The starting design is a 90-residue minibinder directed at an F5/8 type C domain-containing protein from Hanamia caeni. The structures and binding effects described here all come from computational prediction, so they are plausible estimates rather than measurements.

Target sequence: MIFFFLISAGAQAQSNNAGKIQIDNFRVSEIQNKINIGWSTNSGQATNYFEVQKSVDGKNFRTIAYVLGPDPAKPGCECFGCFDKKDSKTQISYYRLKHLDFNGGIQFSEIKMFALK

Starting binder sequence: QESALEKLLRKKAEEAIEEFKKTGKVPNIDLRILIFVALQERDKKLIEQIKKLLEEMKNSKDKEAAKRAEEVLEILEKNPDAKVVNPYLQ

Modelled complex:
């Protein structure tokens, strides 16, 4: 036992509590004719990297960017992001984040939609 | 354009490759550096050297290191055009 998170609901289910991060302010919006994808997290030191994944059908996602984890010594909220190009032939794009920790743990965000005006 | 930090990360990757060539031992390097350099680098020789190093790390008797190296190779093979973003460069 390396850790203990046996605090309440039988922290024997360590993976339920210890490995989960919170992804905050996940936003997808147009900035300067590009698609801006941004978010923050409360657990930057636990982040190996994020994948920004994109889909045009809401079902099949491909990774378009790898966003490396920050130096955990930096104080405060860590804000992350990347840009994607607009494709005039694609009316709707879907985005999600995949978080990878240093132990192979994986967590996905909700899906956000971007639509051409 | 390549910043001073990007130049430093490329140098760290090159040093790891050279150490491996000289000693035959798997170097101790943060695999995120290899991801960053391989996805940013336009020099195909350096990319192939990084892939070769990762192939050798897959053969490591340290199963966790081998699994991480395999995951990085999969990234480079399946998503060679993906962007890589370092928060300290934003």
């Amino acid at each position: 036992m390396i850790f203990f998170f046996l605090i309440s609901a039988g922290a024997q289910a360590q993976s339920n509590n210890a490995g989960k991060i919170q992804i905050d302010n996940f936003r997808v919006s147009e900035i300067q004719n590009k698609i801006n994808i941004g978010w923050s997290t409360n657990s930057g030191q636990a982040t190996n990297y994020f994948e920004v994944q994109k889909s045009v059908d809401g079902k099949n996602f491909r990774t378009i960017a790898y966003v490396l984890g920050p130096d955990p010594a930096k104080p405060g909220c860590e804000c992350f992001g990347c840009f994607d190009k607009k494709d005039s032939k694609t009316q709707i794009s879907y985005y999600r984040l995949k978080h990878l920790d240093f132990n192979g743990g994986i967590q996905f965000s909700e899906i956000k939609m971007f639509a051409l005006k | 354009q390549e910043s001073a930090l990007e130049k430093l990360l490329r140098k760290k990757a090159e040093e790891a490759i050279e150490e491996f060539k000289k000693t035959g031992k798997v170097p101790n390097i943060d695999l995120r550096i290899l991801i960053f350099v391989a996805l940013q680098e336009r020099d195909k020789k350096l990319i192939e050297q990084i892939k070769k190093l990762l192939e050798e790390m897959k053969n490591s008797k340290d199963k966790e290191a081998a699994k991480r190296a395999e995951e990085v190779l999969e990234i480079l093979e399946k998503n060679p055009d993906a962007k890589v973003v370092n928060p300290y460069l934003q």

The binder sits along a target strand and the loops near it. Binder K83 and V85 pair through their backbones with target I64, Y66 and L68, extending the target's sheet. Binder L39, I75, N79 and A82 gather around target Y66, while F36 and V84 rest against target L68. Elsewhere, binder I35 touches target Y49, R32 lies against target N48 and F102, and R68 hydrogen-bonds to the backbone of target N103. The binder's tail runs past target P70, D71, F80 and G81.

Each step tests a mutation of the incumbent, the best design up to that point, and is judged against it.

## Step 1: F36→L

The binder mutation F36→L is expected to hurt binding. In the incumbent, F36 extends from helix 2 to meet target L68, but with leucine the model cannot place the binder reliably. Leucine is still hydrophobic, so the missing ingredient may be the reach or flat face of the ring. F36 is retained.

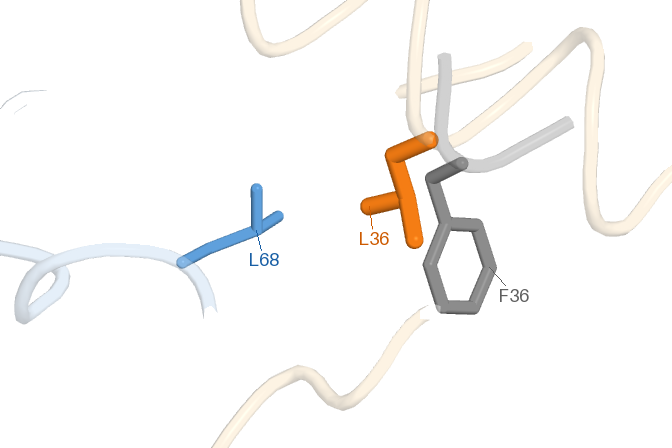
Binder F36→L beside target L68, with the old side chain in gray, the new one in orange and the target in blue. These views use one predicted model apiece and draw its polar contacts as dashes; the text follows the consensus of the predictions, so the two can differ.

## Step 2: L39→I

With L39→I, the design is less likely to bind, by the model. L39, also in helix 2, lies against target Y66, and the variant has no dependable docking. Isoleucine branches closer to the backbone, which could suit both the helix and the neighbouring ring less well. The incumbent stands.

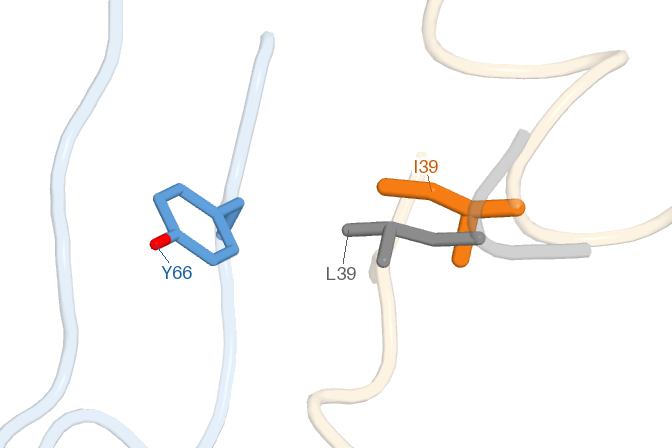
Binder L39→I near target Y66.

## Step 3: V84→I

V84→I is disfavored by the calculation and is dropped. V84 touches target L68 and sits between the binder residues that pair with the target strand. The variant's placement is uncertain, but there may be too little room here for an extra methyl group.

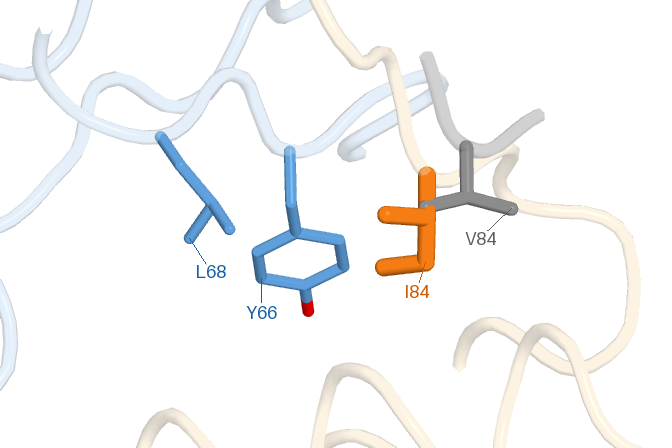
Binder V84→I with target Y66 and L68.

## Step 4: V84→M

The modelled interface deteriorates with V84→M. Valine's contact with target L68 gives way to a complex that the model cannot resolve with confidence. A flexible side chain and a branched one have now both fallen short, suggesting that valine's small size matters. V84 stays.

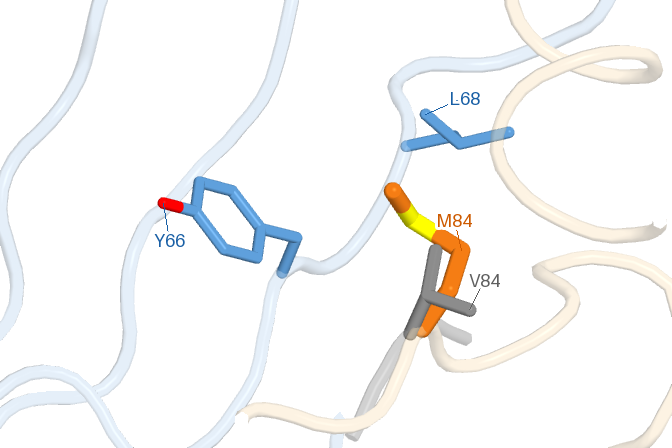
Binder V84→M with target Y66 and L68.

## Step 5: F36→V

F36→V gives a predicted loss. The ring that meets target L68 is removed, and no well-defined binding arrangement emerges. Valine is shorter than leucine and a weaker helix former, and its result fits the idea that a smaller aliphatic group cannot stand in for the ring. The mutation is discarded.

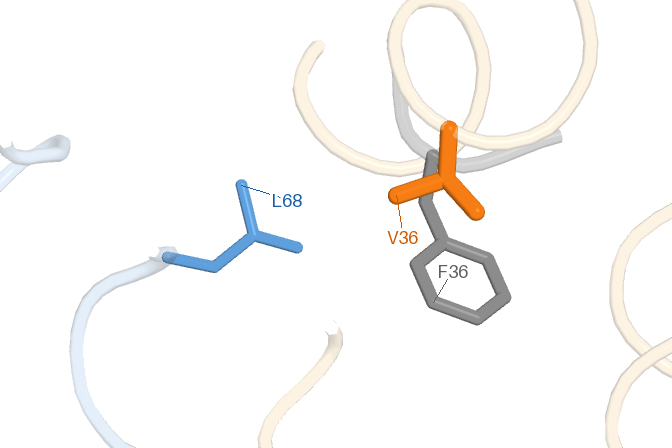
Binder F36→V beside target L68.

## Step 6: N79→T

N79→T leaves predicted binding essentially unchanged. In the loop before the binder's strand, N79 both hydrogen-bonds to target Y66 and rests against it. Threonine keeps the hydrogen bond without the additional packing, so a neutral polar group appears sufficient in this arrangement. With no clear advantage to the change, N79 remains.

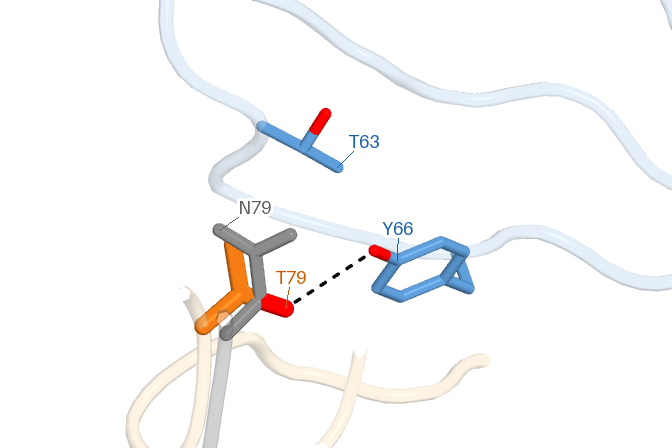
Binder N79→T with target T63 and Y66.

## Step 7: R32→T

The calculation disfavors R32→T. The long arginine side chain reaches from helix 2 to the target's loop residues N48 and F102, whereas the threonine variant finds no reliable position on the target. Threonine is probably too short to cover that distance, though it also lacks arginine's charge. R32 is kept.

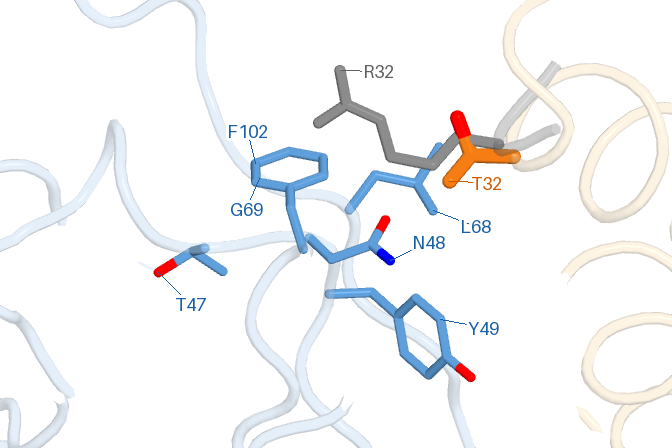
Binder R32→T, with the variant laid onto the earlier design's pose, near target N48, Y49, L68 and F102.

## Step 8: Y88→K

Y88→K is expected to weaken binding. In the binder's tail, Y88 leans on target P70 and D71 and hydrogen-bonds to the D71 backbone. Lysine could in principle pair with the aspartate, but the model yields no trustworthy complex. Aromatic rings often sit well against proline, and that contact may be worth more than the charge. The incumbent is unchanged.

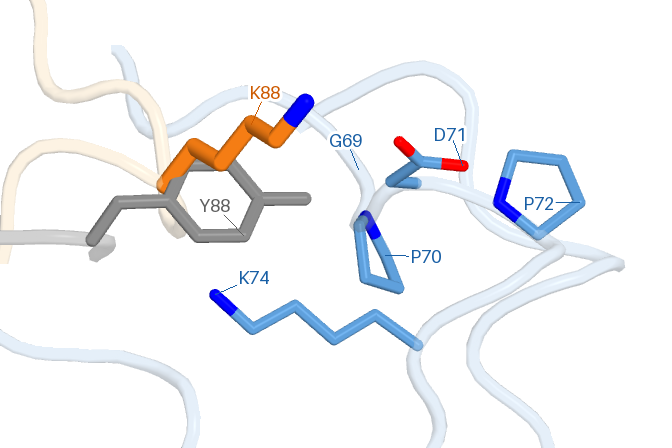
Binder Y88→K beside target P70, D71 and P72.

## Step 9: N79→D

A predicted loss follows from N79→D, which is not adopted. The incumbent's asparagine hydrogen-bonds to target Y66, while the aspartate variant is not convincingly docked. Aspartate has nearly the same shape, but it is charged and its side chain cannot donate a hydrogen bond. Either difference could explain why threonine is tolerated in this design and aspartate is not.

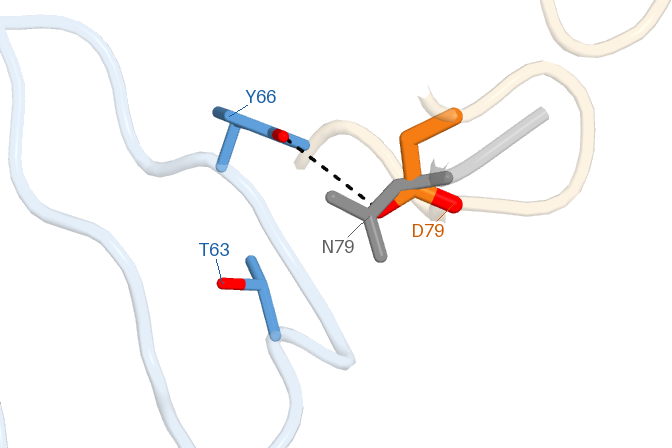
Binder N79→D with target T63 and Y66.

## Step 10: I75→M

I75→M makes the design less likely to bind, by the model. I75 projects from helix 4 onto target Y66, and with methionine the binder's position becomes doubtful. A longer hydrophobic side chain may be hard to accommodate next to this ring. The incumbent keeps I75.

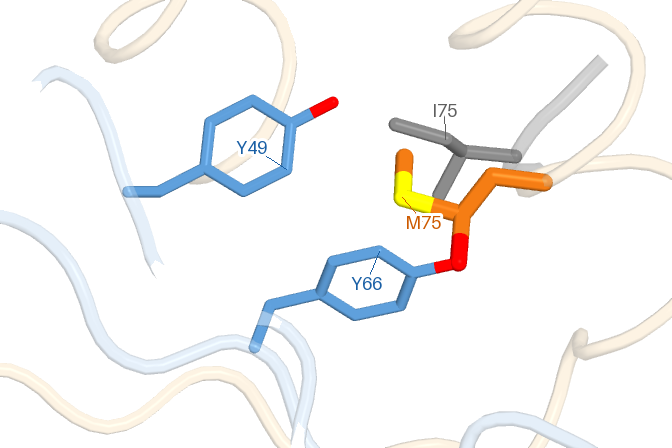
Binder I75→M near target Y49 and Y66.

## Step 11: F36→Y

F36→Y is expected to help, and the variant becomes the incumbent. Tyrosine touches target L68 as phenylalanine does. Elsewhere, binder R32 gains hydrogen bonds to the backbone at target T47 and G69, while binder L39 loses contact with target Y66.

Taken with the leucine and valine variants, this suggests a preference for an aromatic ring at position 36. The new hydroxyl shows no hydrogen bond to the target, so its benefit may be indirect, perhaps through a small adjustment of helix 2.

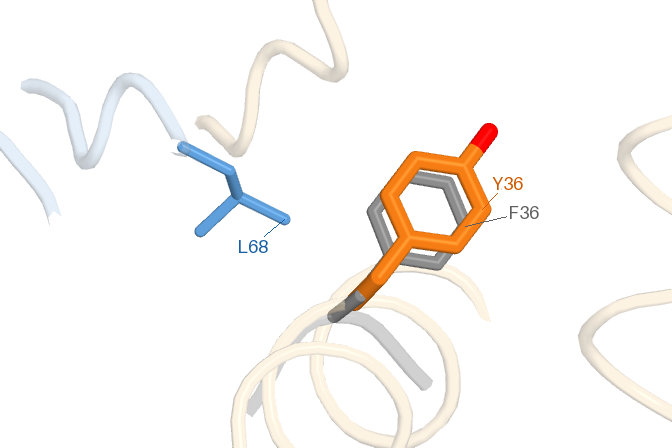
Binder F36→Y beside target L68.

## Step 12: P87→K

P87→K produces a large predicted loss. P87 lies just beyond the binder's strand, against target F80, and the lysine variant cannot be positioned with confidence. Proline restricts the backbone and may hold the tail in a useful shape, which flexible lysine would not do. The incumbent carries on with Y36 and P87.

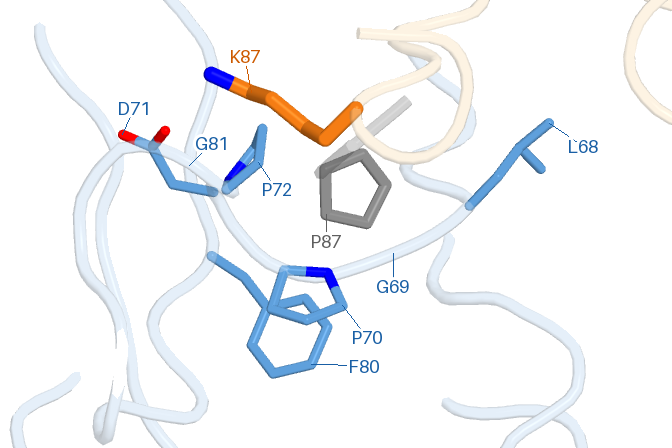
Binder P87→K near target L68, P70, D71, F80 and G81.

## Step 13: V85→D

V85→D is strongly disfavored by the calculation and is rejected. V85 makes backbone hydrogen bonds with target Y66 and L68, and its side chain meets target V67. No credible docking remains with aspartate. It is a poor strand former and brings charge to a hydrophobic contact, so it plausibly undermines both roles.

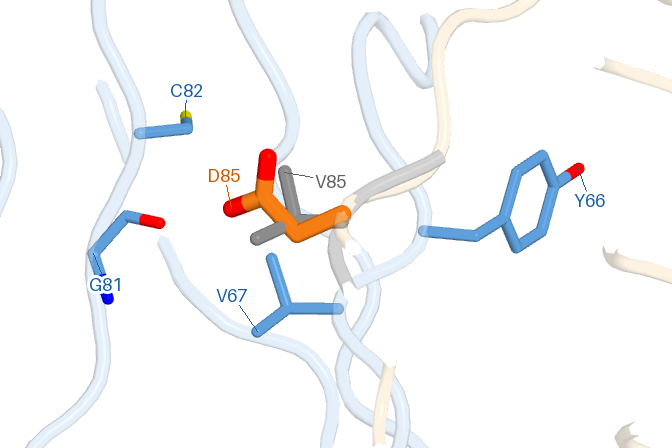
Binder V85→D, with the variant laid onto the earlier design's pose, beside target Y66, V67, G81 and C82.

## Step 14: I75→S

The modelled interface improves greatly with I75→S, which joins Y36 in the new incumbent. Isoleucine makes only nonpolar contacts here, with target Y49 and Y66. Serine still touches Y66, but hydrogen-bonds to it and to target E51, and the binder backbone at this position also hydrogen-bonds to Y66.

The binder shifts on the target. Binder I35 and L39 come against target Y66, and R32 moves onto target Y49, giving up target F102 and its hydrogen bonds to target T47 and G69. A small hydroxyl-bearing residue seems to satisfy polar groups that neither isoleucine nor methionine can, while leaving room for helix 2 to approach.

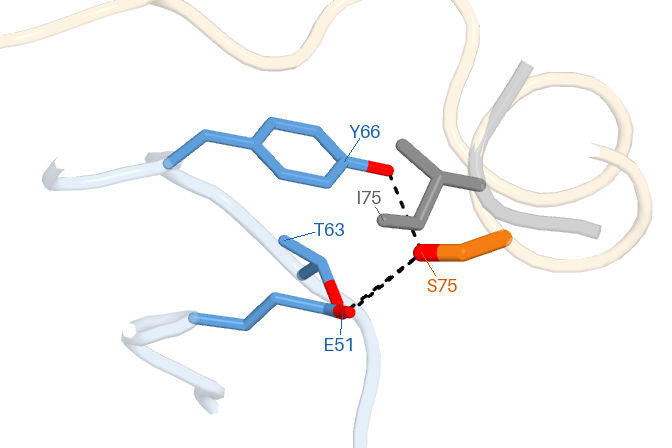
Binder I75→S, with the old binder laid onto the new pose, near target E51, T63 and Y66.

## Step 15: N79→T

On the S75 incumbent, N79→T is expected to hurt substantially. N79 now rests against target T63 and hydrogen-bonds to its backbone, and threonine leaves the complex poorly determined. The same mutation is neutral in step 6, where the partner is target Y66. Threonine may be too short to reach the new partner, so tolerance in one pose need not carry over to another. N79 is retained.

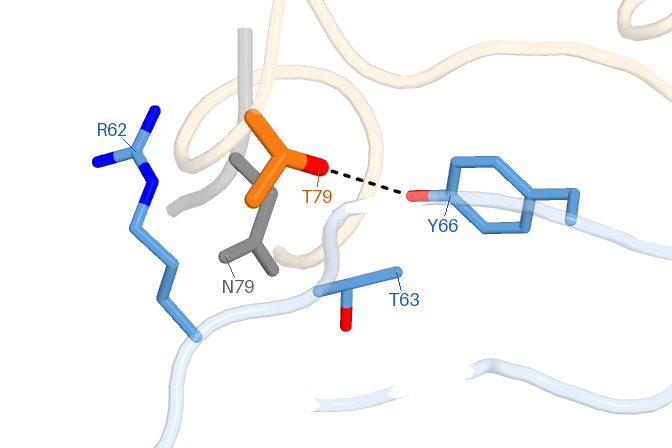
Binder N79→T with target R62, T63 and Y66.

## Step 16: L89→Q

With L89→Q, the design is far less likely to bind, by the model. In the incumbent, tail residue L89 contacts target L68, but the glutamine variant has no secure placement. A polar amide is presumably a poor cover for this hydrophobic side chain. The leucine stays.

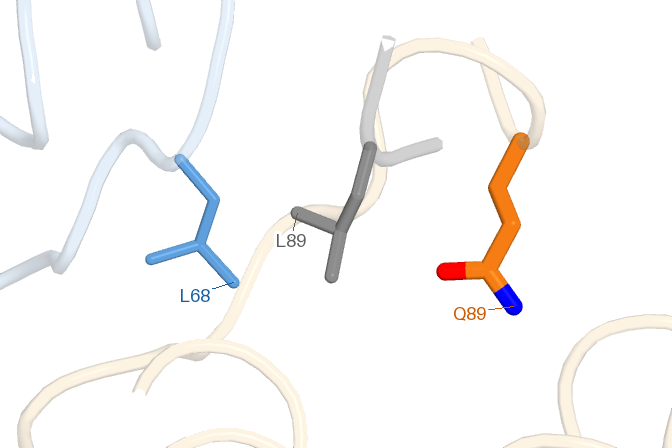
Binder L89→Q, with the variant laid onto the earlier design's pose, beside target L68.

## Step 17: P87→K

P87→K, applied to the present incumbent, brings a large predicted loss and is set aside. Proline now only grazes target L68. Lysine makes no lasting contact with the target, and the binder moves. So faint a contact hardly explains the result, and the losses in both backgrounds point instead to a possible role for proline in shaping the tail.

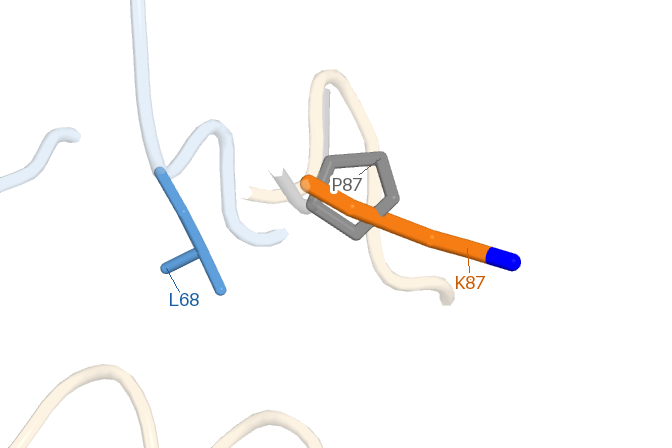
Binder P87→K near target L68.

## Step 18: N28→D

The modelled interface deteriorates sharply with N28→D. Neither residue at this loop position touches the target consistently, yet the binder shifts and helix 4 loses contacts. Binder E64 leaves target N103, while binder E71 loses both its salt bridge with target K98 and its contact with target L100. These losses may account for the decline, but why aspartate causes the shift is unclear. N28 is kept.

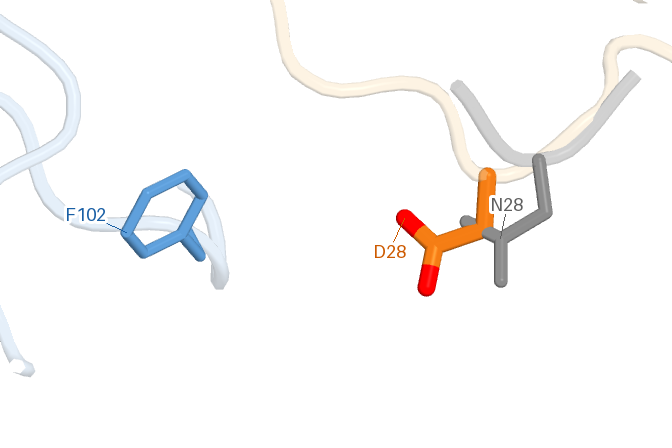
Binder N28→D, with the old binder laid onto the new pose, and target F102.

## Step 19: E64→P

E64→P gives a predicted gain and is carried forward. Glutamate and proline both rest against target N103, so the contacts do not explain the difference. Position 64 lies near the start of helix 4, where proline is often well tolerated. It may stiffen that end of the helix, or removing the negative charge may help.

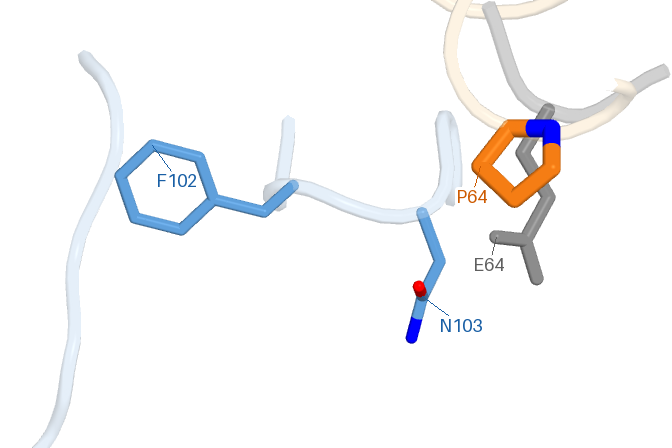
Binder E64→P beside target F102 and N103.

## The resulting design

The best design overall carries F36→Y, I75→S and E64→P. It is predicted to bind far better than the starting design, and its interface is modelled with confidence.

Final binder sequence: QESALEKLLRKKAEEAIEEFKKTGKVPNIDLRILIYVALQERDKKLIEQIKKLLEEMKNSKDKPAAKRAEEVLESLEKNPDAKVVNPYLQ

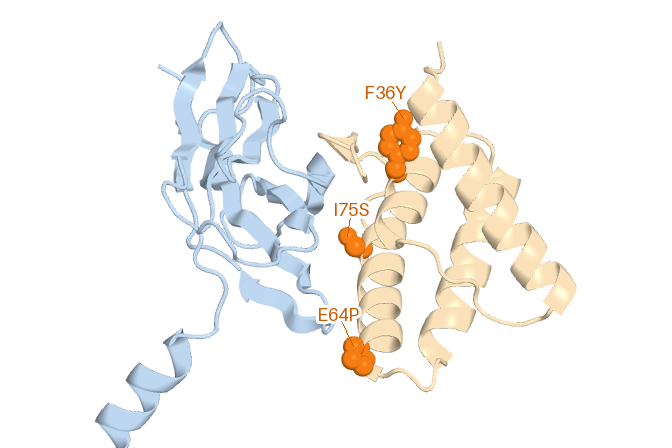
The final complex, with the target in pale blue, the binder in pale orange and the side chains that differ from the start as orange spheres.

## What the predictions favor

The predictions favor a binder that extends the target's sheet and surrounds target Y66. Binder K83 and V85 supply the backbone pairing, and N86 continues it to target G69. Compact valines at 84 and 85 suit target L68 and V67, whereas more bulk at 84 or aspartate at 85 is disfavored.

Target Y66 appears to want both nonpolar cover and a polar partner. Binder I35, L39, L76 and A82 provide the cover, with leucine preferred to isoleucine at 39. A small serine at 75 hydrogen-bonds to target Y66 and E51 and is favored over isoleucine or methionine. In this pose, asparagine at 79 suits target T63 much better than threonine.

A long arginine at binder position 32 reaches target Y49 and L68. Helix 4 covers the adjoining surface, where binder E71 pairs with target K98, R68 meets target F102 and P64 touches target N103. Tyrosine at 88 rests on a proline in the target's loop, P72 in the final model.

Some preferences involve residues outside the final model's main contacts. The calculations favor an aromatic ring at binder position 36, especially tyrosine, along with N28, P87 and L89. They advise against shortening the side chains at 32 or 36, placing aspartate at 28 or 79, and trading the tail's P87, Y88 or L89 for long polar side chains.